Q: The target is a bacterial HicB family protein: MKMKTNDAFDGFTIELFKDTDGDWLARFEELPNVSAFGNSPEKALQELQQAWTLMKESYISHNQSIPLAPSRKEYSGQFNVRVDKRVHRALVLEALRAKISLNALVSQKLTLSVNNEKSSYSS

The starting binder is a nanobody: QLQLVESGGGLVQAGGSLRLSCTASGSPYAMGWFRQGPGKEREFVAVINLLSRGTYYVDSVKGRFTISRDNAKNTLYLQMNSLKSEDTAVYYCAAKALIAFEFKRYWGKGTRVTVSS

A model of the two together, with the target as the first chain:
Amino acid sequence: MKMKTNDAFDGFTIELFKDTDGDWLARFEELPNVSAFGNSPEKALQELQQAWTLMKESYISHNQSIPLAPSRKEYSGQFNVRVDKRVHRALVLEALRAKISLNALVSQKLTLSVNNEKSSYSS
Amino acid sequence: QLQLVESGGGLVQAGGSLRLSCTASGSPYAMGWFRQGPGKEREFVAVINLLSRGTYYVDSVKGRFTISRDNAKNTLYLQMNSLKSEDTAVYYCAAKALIAFEFKRYWGKGTRVTVSS
């Protein structure tokens, strides 16, 4: 079971599990080395919050940036990708036939792919 | 795989003290101590969350036992004070880790503590 909480966990996704020993594990999905356990879900979450507080203090004391949850990062919308030469040629040819730029075609395809994952089946 | 190596057990008079140690390989998120007395099942004694430093104890040892960790030496300790004959047991170090998509609890081989009256 995955839970997102406001402010206390700085936008990270929380995974909360009951194990076969009857103990509860709480951890950040995106940064799983931040983990804690307790004998109840409430205790596991309390321990996780304290663990995250202490880790943030450690990052500061070592002059390191505190990691940001992916949902809270700013993204420019620009990035580089390397693809197979046959894929590159196919995209160029498709863009030419559609009378749009390569950039426009690729952007359209990525948008459709991301939206399809958001509408994925249950299970 | 996590490896756990205990030390510090021995014979002590009632009212005395012992300090148990455990070293662990890998990166567990919690470590603790269990014990098994003669003719009894293994029972929980104490646990520490390694990141939060939160600790929990069974009621029968509260105020007498202290669990702690030395991060520099990667060593877990159990300071046992005001020992009683009912504390006689084999003490096992335990650790919890998430490996290969499974939560697993790992055990040491144990160290014997005998409290004489």

How does it sit on the target?

A: All structures and binding effects here are model predictions, not experimental findings. Numbering runs sequentially along each chain rather than by an antibody scheme.

The binder's Y29, A30, V47 and N49 gather around F37, on a target strand, while its F103 lies against target F17, D19 and L25. Binder L51, S52, R53 and Y56 meet the target's helical residues from K43 to M55. Binder K96 and R105 form salt bridges to an acidic patch made of target D19, D21 and D23.

Q: In the first trial, does the binder's S52I variant hold the target more tightly?

A: Seemingly not; its predicted grip loosens greatly. The serine hydrogen-bonds to target E47 and nestles against Q50 and A51 on the helix. Isoleucine gives no reliable pose, so the cause is an inference: it lacks the hydroxyl and may be too bulky.

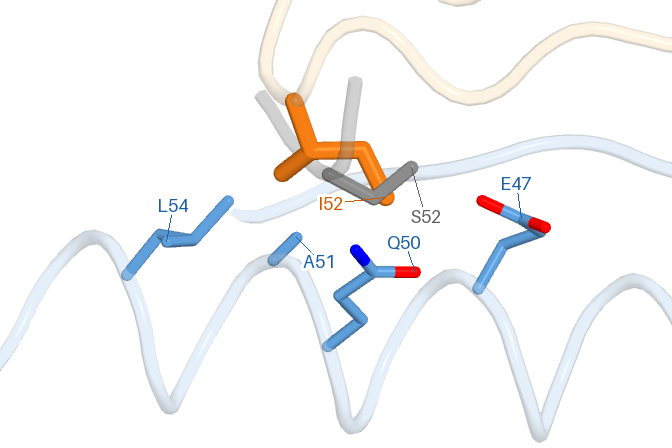
S52I, with the old side chain gray, the new one orange, and target E47, Q50, A51 and L54 blue. Only one of the repeated predictions is pictured each time, with dashes for its possible hydrogen bonds; the text goes by what most predictions agree on, which may be fewer bonds.

Q: What verdict would you give Y56H?

A: Neutral; predicted binding is about flat. The tyrosine touches target K43 and hydrogen-bonds to E47, whereas histidine makes no lasting contact. Those interactions seem dispensable in this pose. The starting design remains the template, meaning the best so far, on which each change is made.

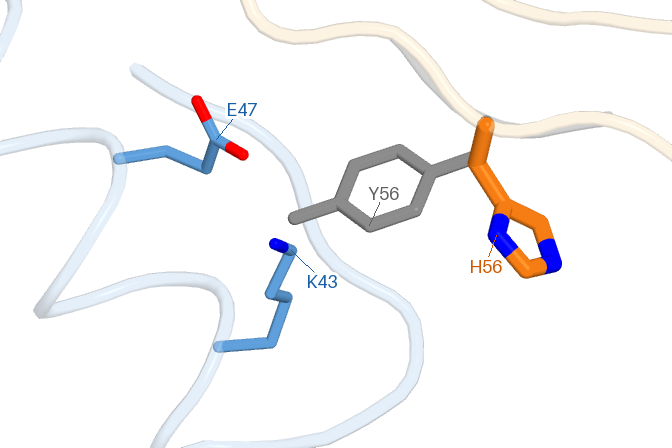
Y56H beside target K43 and E47.

Q: F101D: keep or toss?

A: Keep; predicted binding improves greatly, and this becomes the template. The contacts don't explain why. Neither residue steadily touches the target, and binder R105 even loses its salt bridge to target D23 and its packing against D21.

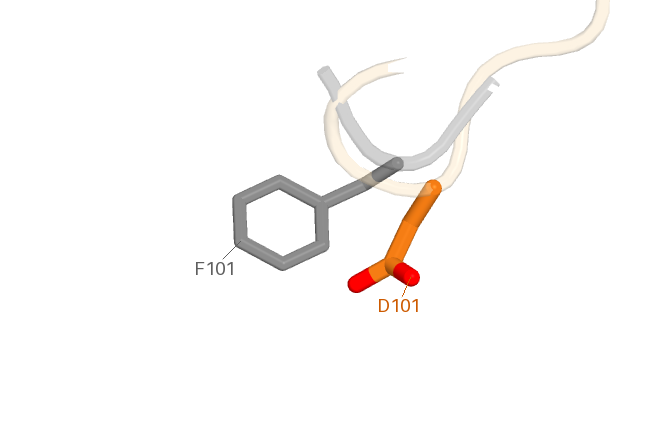
F101D, with no target residue near enough to draw.

Q: What's the verdict on F103E?

A: Unfavourable, with much weaker predicted binding. The phenylalanine rests against target F17, K18, D19 and L25. Glutamate still reaches F17 and L25 and adds a salt bridge to target R27, but that probably cannot repay the cost of placing a charge against hydrophobic side chains.

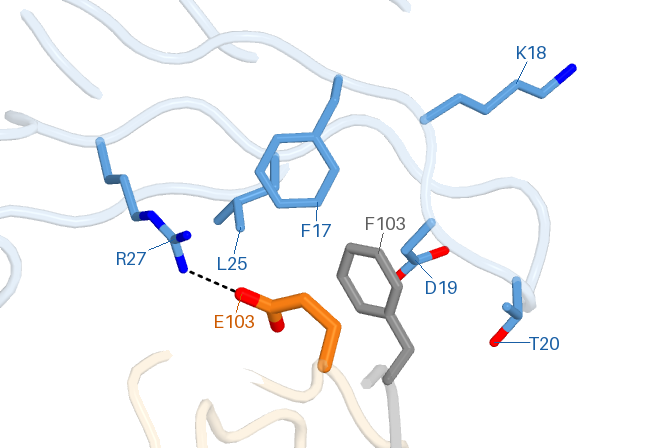
F103E among target F17, K18, D19, L25 and R27.

Q: Is the opposite charge, F103K, harmful or helpful?

A: Very harmful, the predictions say. Lysine retains the contacts with target F17, D19 and L25, losing only K18. Since both charges fare badly, the position appears to need a nonpolar side chain.

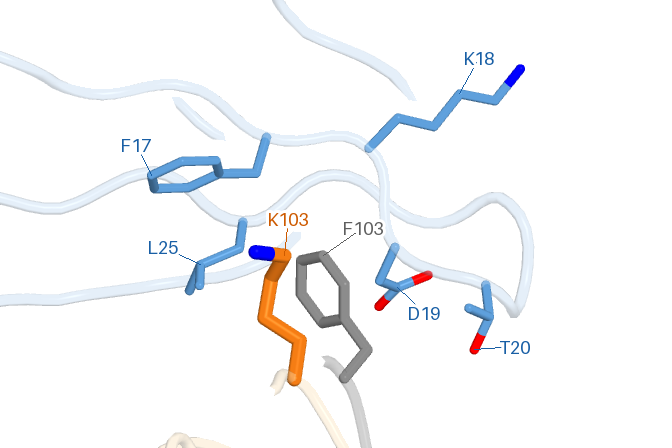
F103K among target F17, K18, D19 and L25.

Q: How does R105G affect the thermodynamic favourability of binding?

A: It is predicted to fall sharply. The arginine forms a salt bridge with target D21, in a loop, and glycine has no side chain to reach it. Losing that charge pair is a likely cause, though a more flexible backbone may contribute.

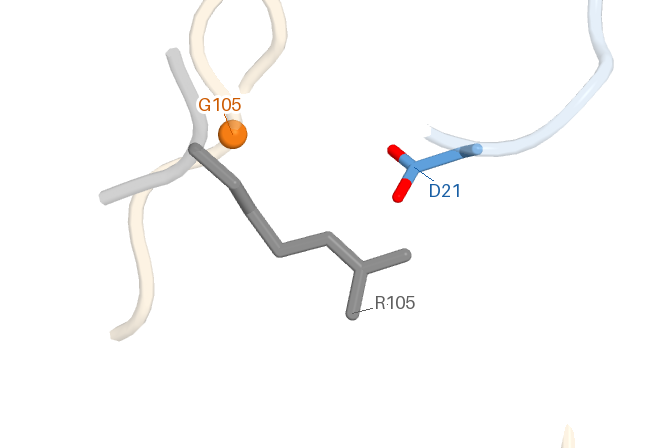
R105G beside target D21.

Q: Does the I48Y variant hold on more tightly?

A: Seemingly yes; modelled binding improves, and the change joins the template. Isoleucine only grazes target F37 and tyrosine has no stable contact, so the effect looks indirect. The interface shifts: binder Y29 leaves target L25 and F37 for N33 and S35, binder V47 also leaves F37, and binder T55 gains a backbone hydrogen bond to target K43.

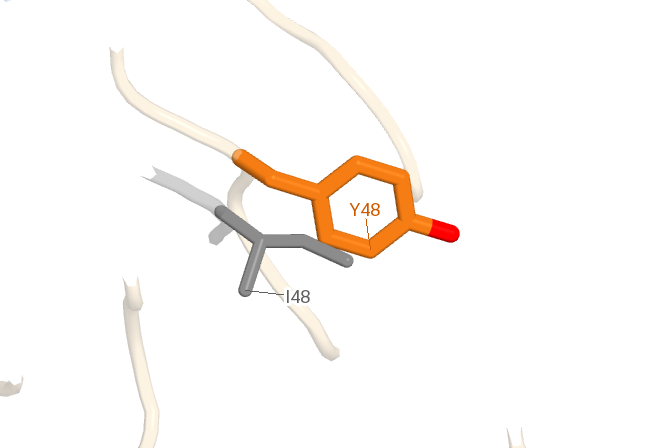
I48Y, with no target residue close enough to show.

Q: How would you judge F103M?

A: Neutral; computed binding is roughly level, so the template keeps phenylalanine. That ring now lies on target L25, S35 and F37, while methionine touches only F37. Binder R105 also trades its salt bridge to target D21 for a backbone hydrogen bond. A flexible nonpolar side chain can apparently stand in for the ring.

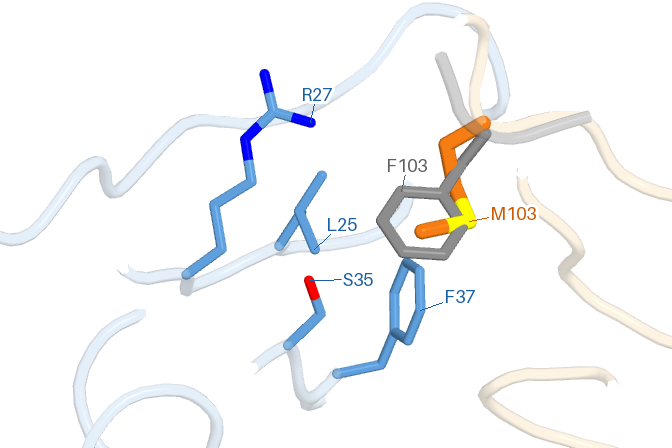
F103M with target L25, R27, S35 and F37.

Q: Y56N: keep or toss, binding-wise?

A: Toss; predicted binding worsens greatly. In this template the tyrosine spreads across target F37, G38, N39 and K43. Asparagine merely brushes N39 and K43, probably being too short to cover that surface. Elsewhere, binder A30 parts from target F37, and the hydrogen bonds from binder N49 to target E47 and binder T55 to target K43 disappear.

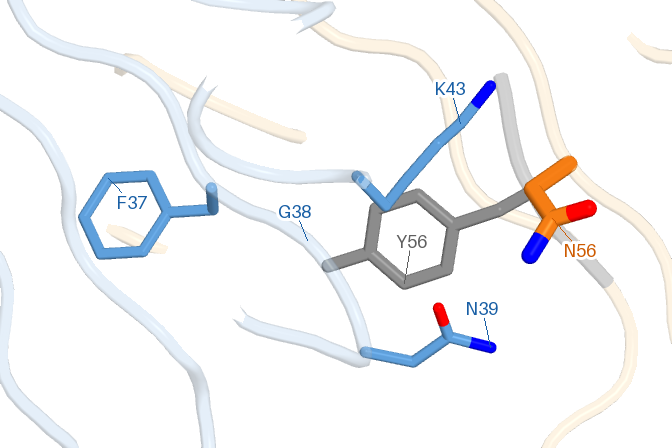
Y56N beside target F37, G38, N39 and K43.

Q: And the verdict on F103W?

A: Unfavourable, with far weaker binding expected. Tryptophan touches target L25, S35 and F37 just as phenylalanine does, but binder A30, N49 and T55 lose the same contacts as in the previous trial. The larger ring may nudge the rest of the interface out of position.

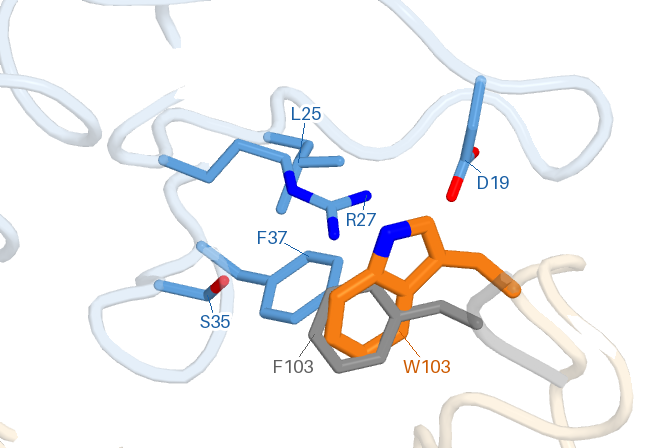
F103W among target D19, L25, R27, S35 and F37.

Q: Is N49D harmful or helpful?

A: Severely harmful, by prediction. The asparagine links strand and helix, hydrogen-bonding to the backbone of target F37 and to E47. The aspartate variant cannot be placed with confidence. Plausibly, swapping the amide for a carboxylate removes a hydrogen-bond donor and repels E47.

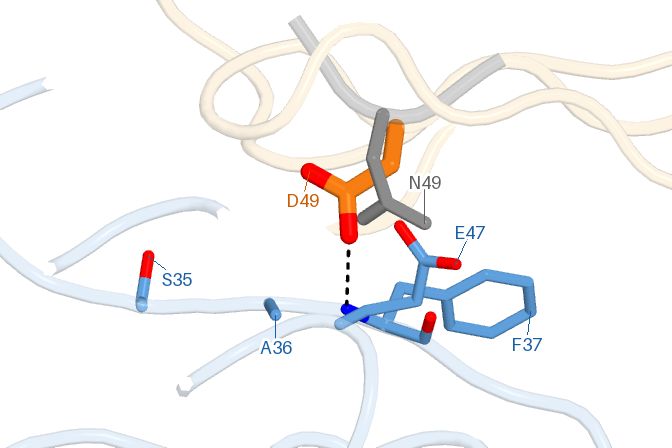
N49D near target S35, A36, F37 and E47.

Q: On the current template, what does Y56H do to the favourability of binding?

A: It drops steeply in the predictions. Histidine replaces the tyrosine's broad contact with a hydrogen bond to target N39. Binder A30, N49 and T55 again lose contacts, although binder Y29 regains target F37. This change is neutral on the starting design, which suggests the tyrosine matters more once it covers target F37, G38 and N39.

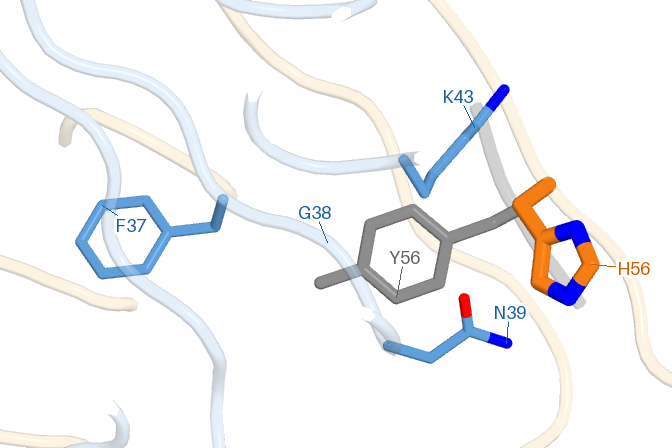
Y56H beside target F37, G38, N39 and K43.

Q: Does the L51N variant grip more tightly?

A: Seemingly not; its modelled hold is much looser. Asparagine keeps the leucine's contact with target A51 and adds hydrogen bonds to the backbone of target N33 and S35. However, binder N49 and T55 lose their bonds to target E47 and K43, and binder Y29 leaves target S35. The new bonds may not repay those losses and the cost of stripping water from an amide.

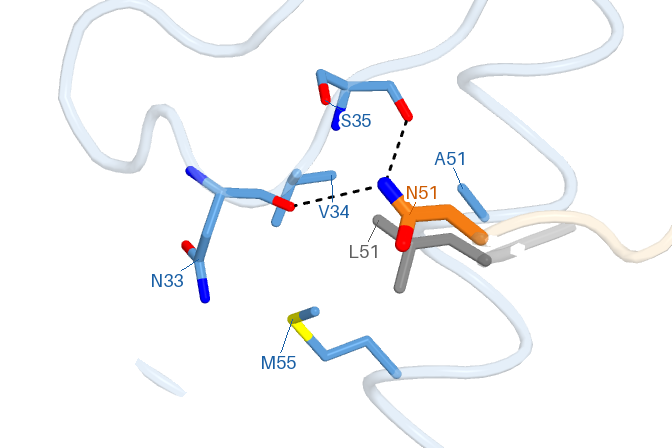
L51N among target N33, V34, S35, A51 and M55.

Q: Keep or toss Y29H?

A: Keep; predicted binding improves, and the template takes this change. Both residues touch target N33, in a loop, and hydrogen-bond to its backbone. Histidine gives up contact with target S35 but also bonds to the N33 side chain, so the smaller polar ring may suit this loop better.

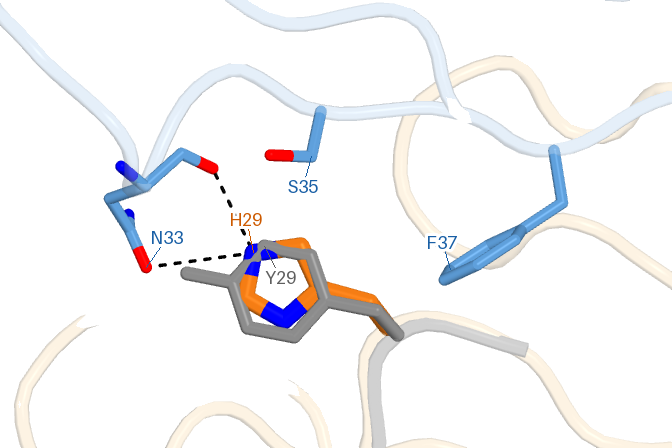
Y29H with target N33, S35 and F37.

Q: What's the verdict on G54H?

A: Unfavourable, with much weaker computed binding. Glycine only skims target E47, whereas histidine hydrogen-bonds to it and reaches Q50. Meanwhile binder H29 loses its side-chain bond to target N33, binder N49 its bond to the target F37 backbone, and binder S52 its packing against E47. The added bulk seems to displace more valuable interactions.

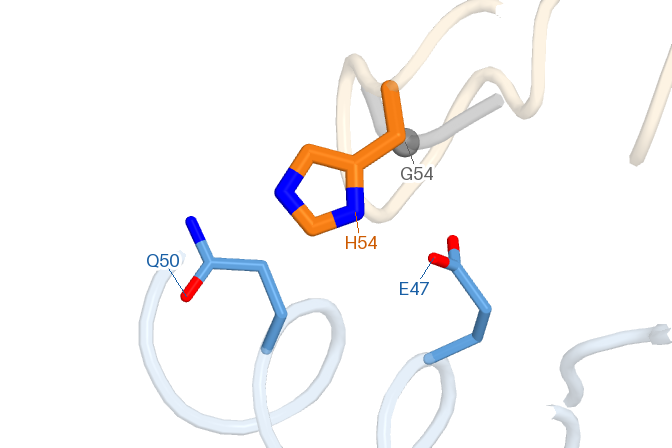
G54H beside target E47 and Q50.

Q: Is G54T helpful or harmful?

A: Very harmful, according to the predictions. Threonine also hydrogen-bonds to target E47, but binder N49 loses its bonds to target F37 and E47, and binder T55 its bond to target K43. This position may need glycine's small size or its backbone freedom.

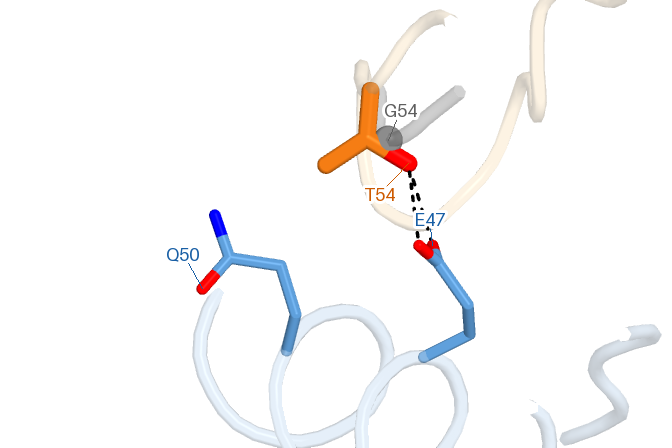
G54T beside target E47 and Q50.

Q: How is the favourability of binding affected by R105L?

A: It is predicted to go down. The arginine now forms salt bridges with target D21 and D23, while leucine only leans on D21. Together with the glycine result, this suggests the acidic patch rewards positive charge beyond simple contact.

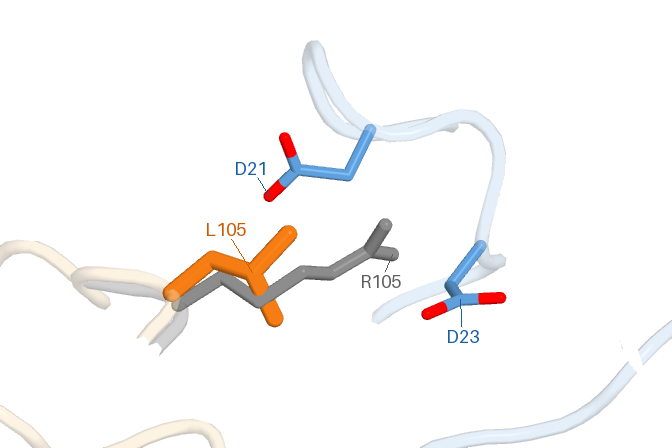
R105L beside target D21 and D23.

Q: Which design ranks best overall?

A: The one carrying Y29H, I48Y and F101D. It is predicted to bind far better than the start, with a confidently modelled interface in which binder D101 makes a backbone hydrogen bond to target R27. Its sequence is: QLQLVESGGGLVQAGGSLRLSCTASGSPHAMGWFRQGPGKEREFVAVYNLLSRGTYYVDSVKGRFTISRDNAKNTLYLQMNSLKSEDTAVYYCAAKALIADEFKRYWGKGTRVTVSS

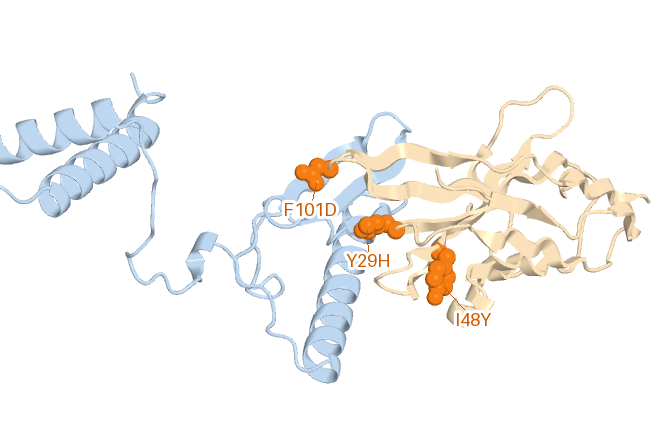
The final complex, with the target pale blue, the binder pale orange, and the side chains changed by Y29H, I48Y and F101D as orange spheres.

Q: So what does this target want from a binder?

A: Over the target's strands, around L25 and F37, the predictions favour a medium-sized nonpolar side chain at binder position 103, either phenylalanine or methionine, with tyrosine at 56 reaching toward the helix. They favour binder N49 and S52 as hydrogen-bond partners for target E47, leucine at 51 against the helix, and glycine at 54. Binder H29 suits target N33, and binder R105 suits the acidic patch, alongside K96, which no trial varies. Binder Y48 and D101 are also favoured, though direct side-chain contacts don't explain either.

On the binder, the predictions argue against charge or extra bulk at 103, an acid at 49, isoleucine at 52, smaller residues at 56, and losing the charge at 105. They also discourage new hydrogen bonds from 51 or 54 that come at the expense of those N49 already makes.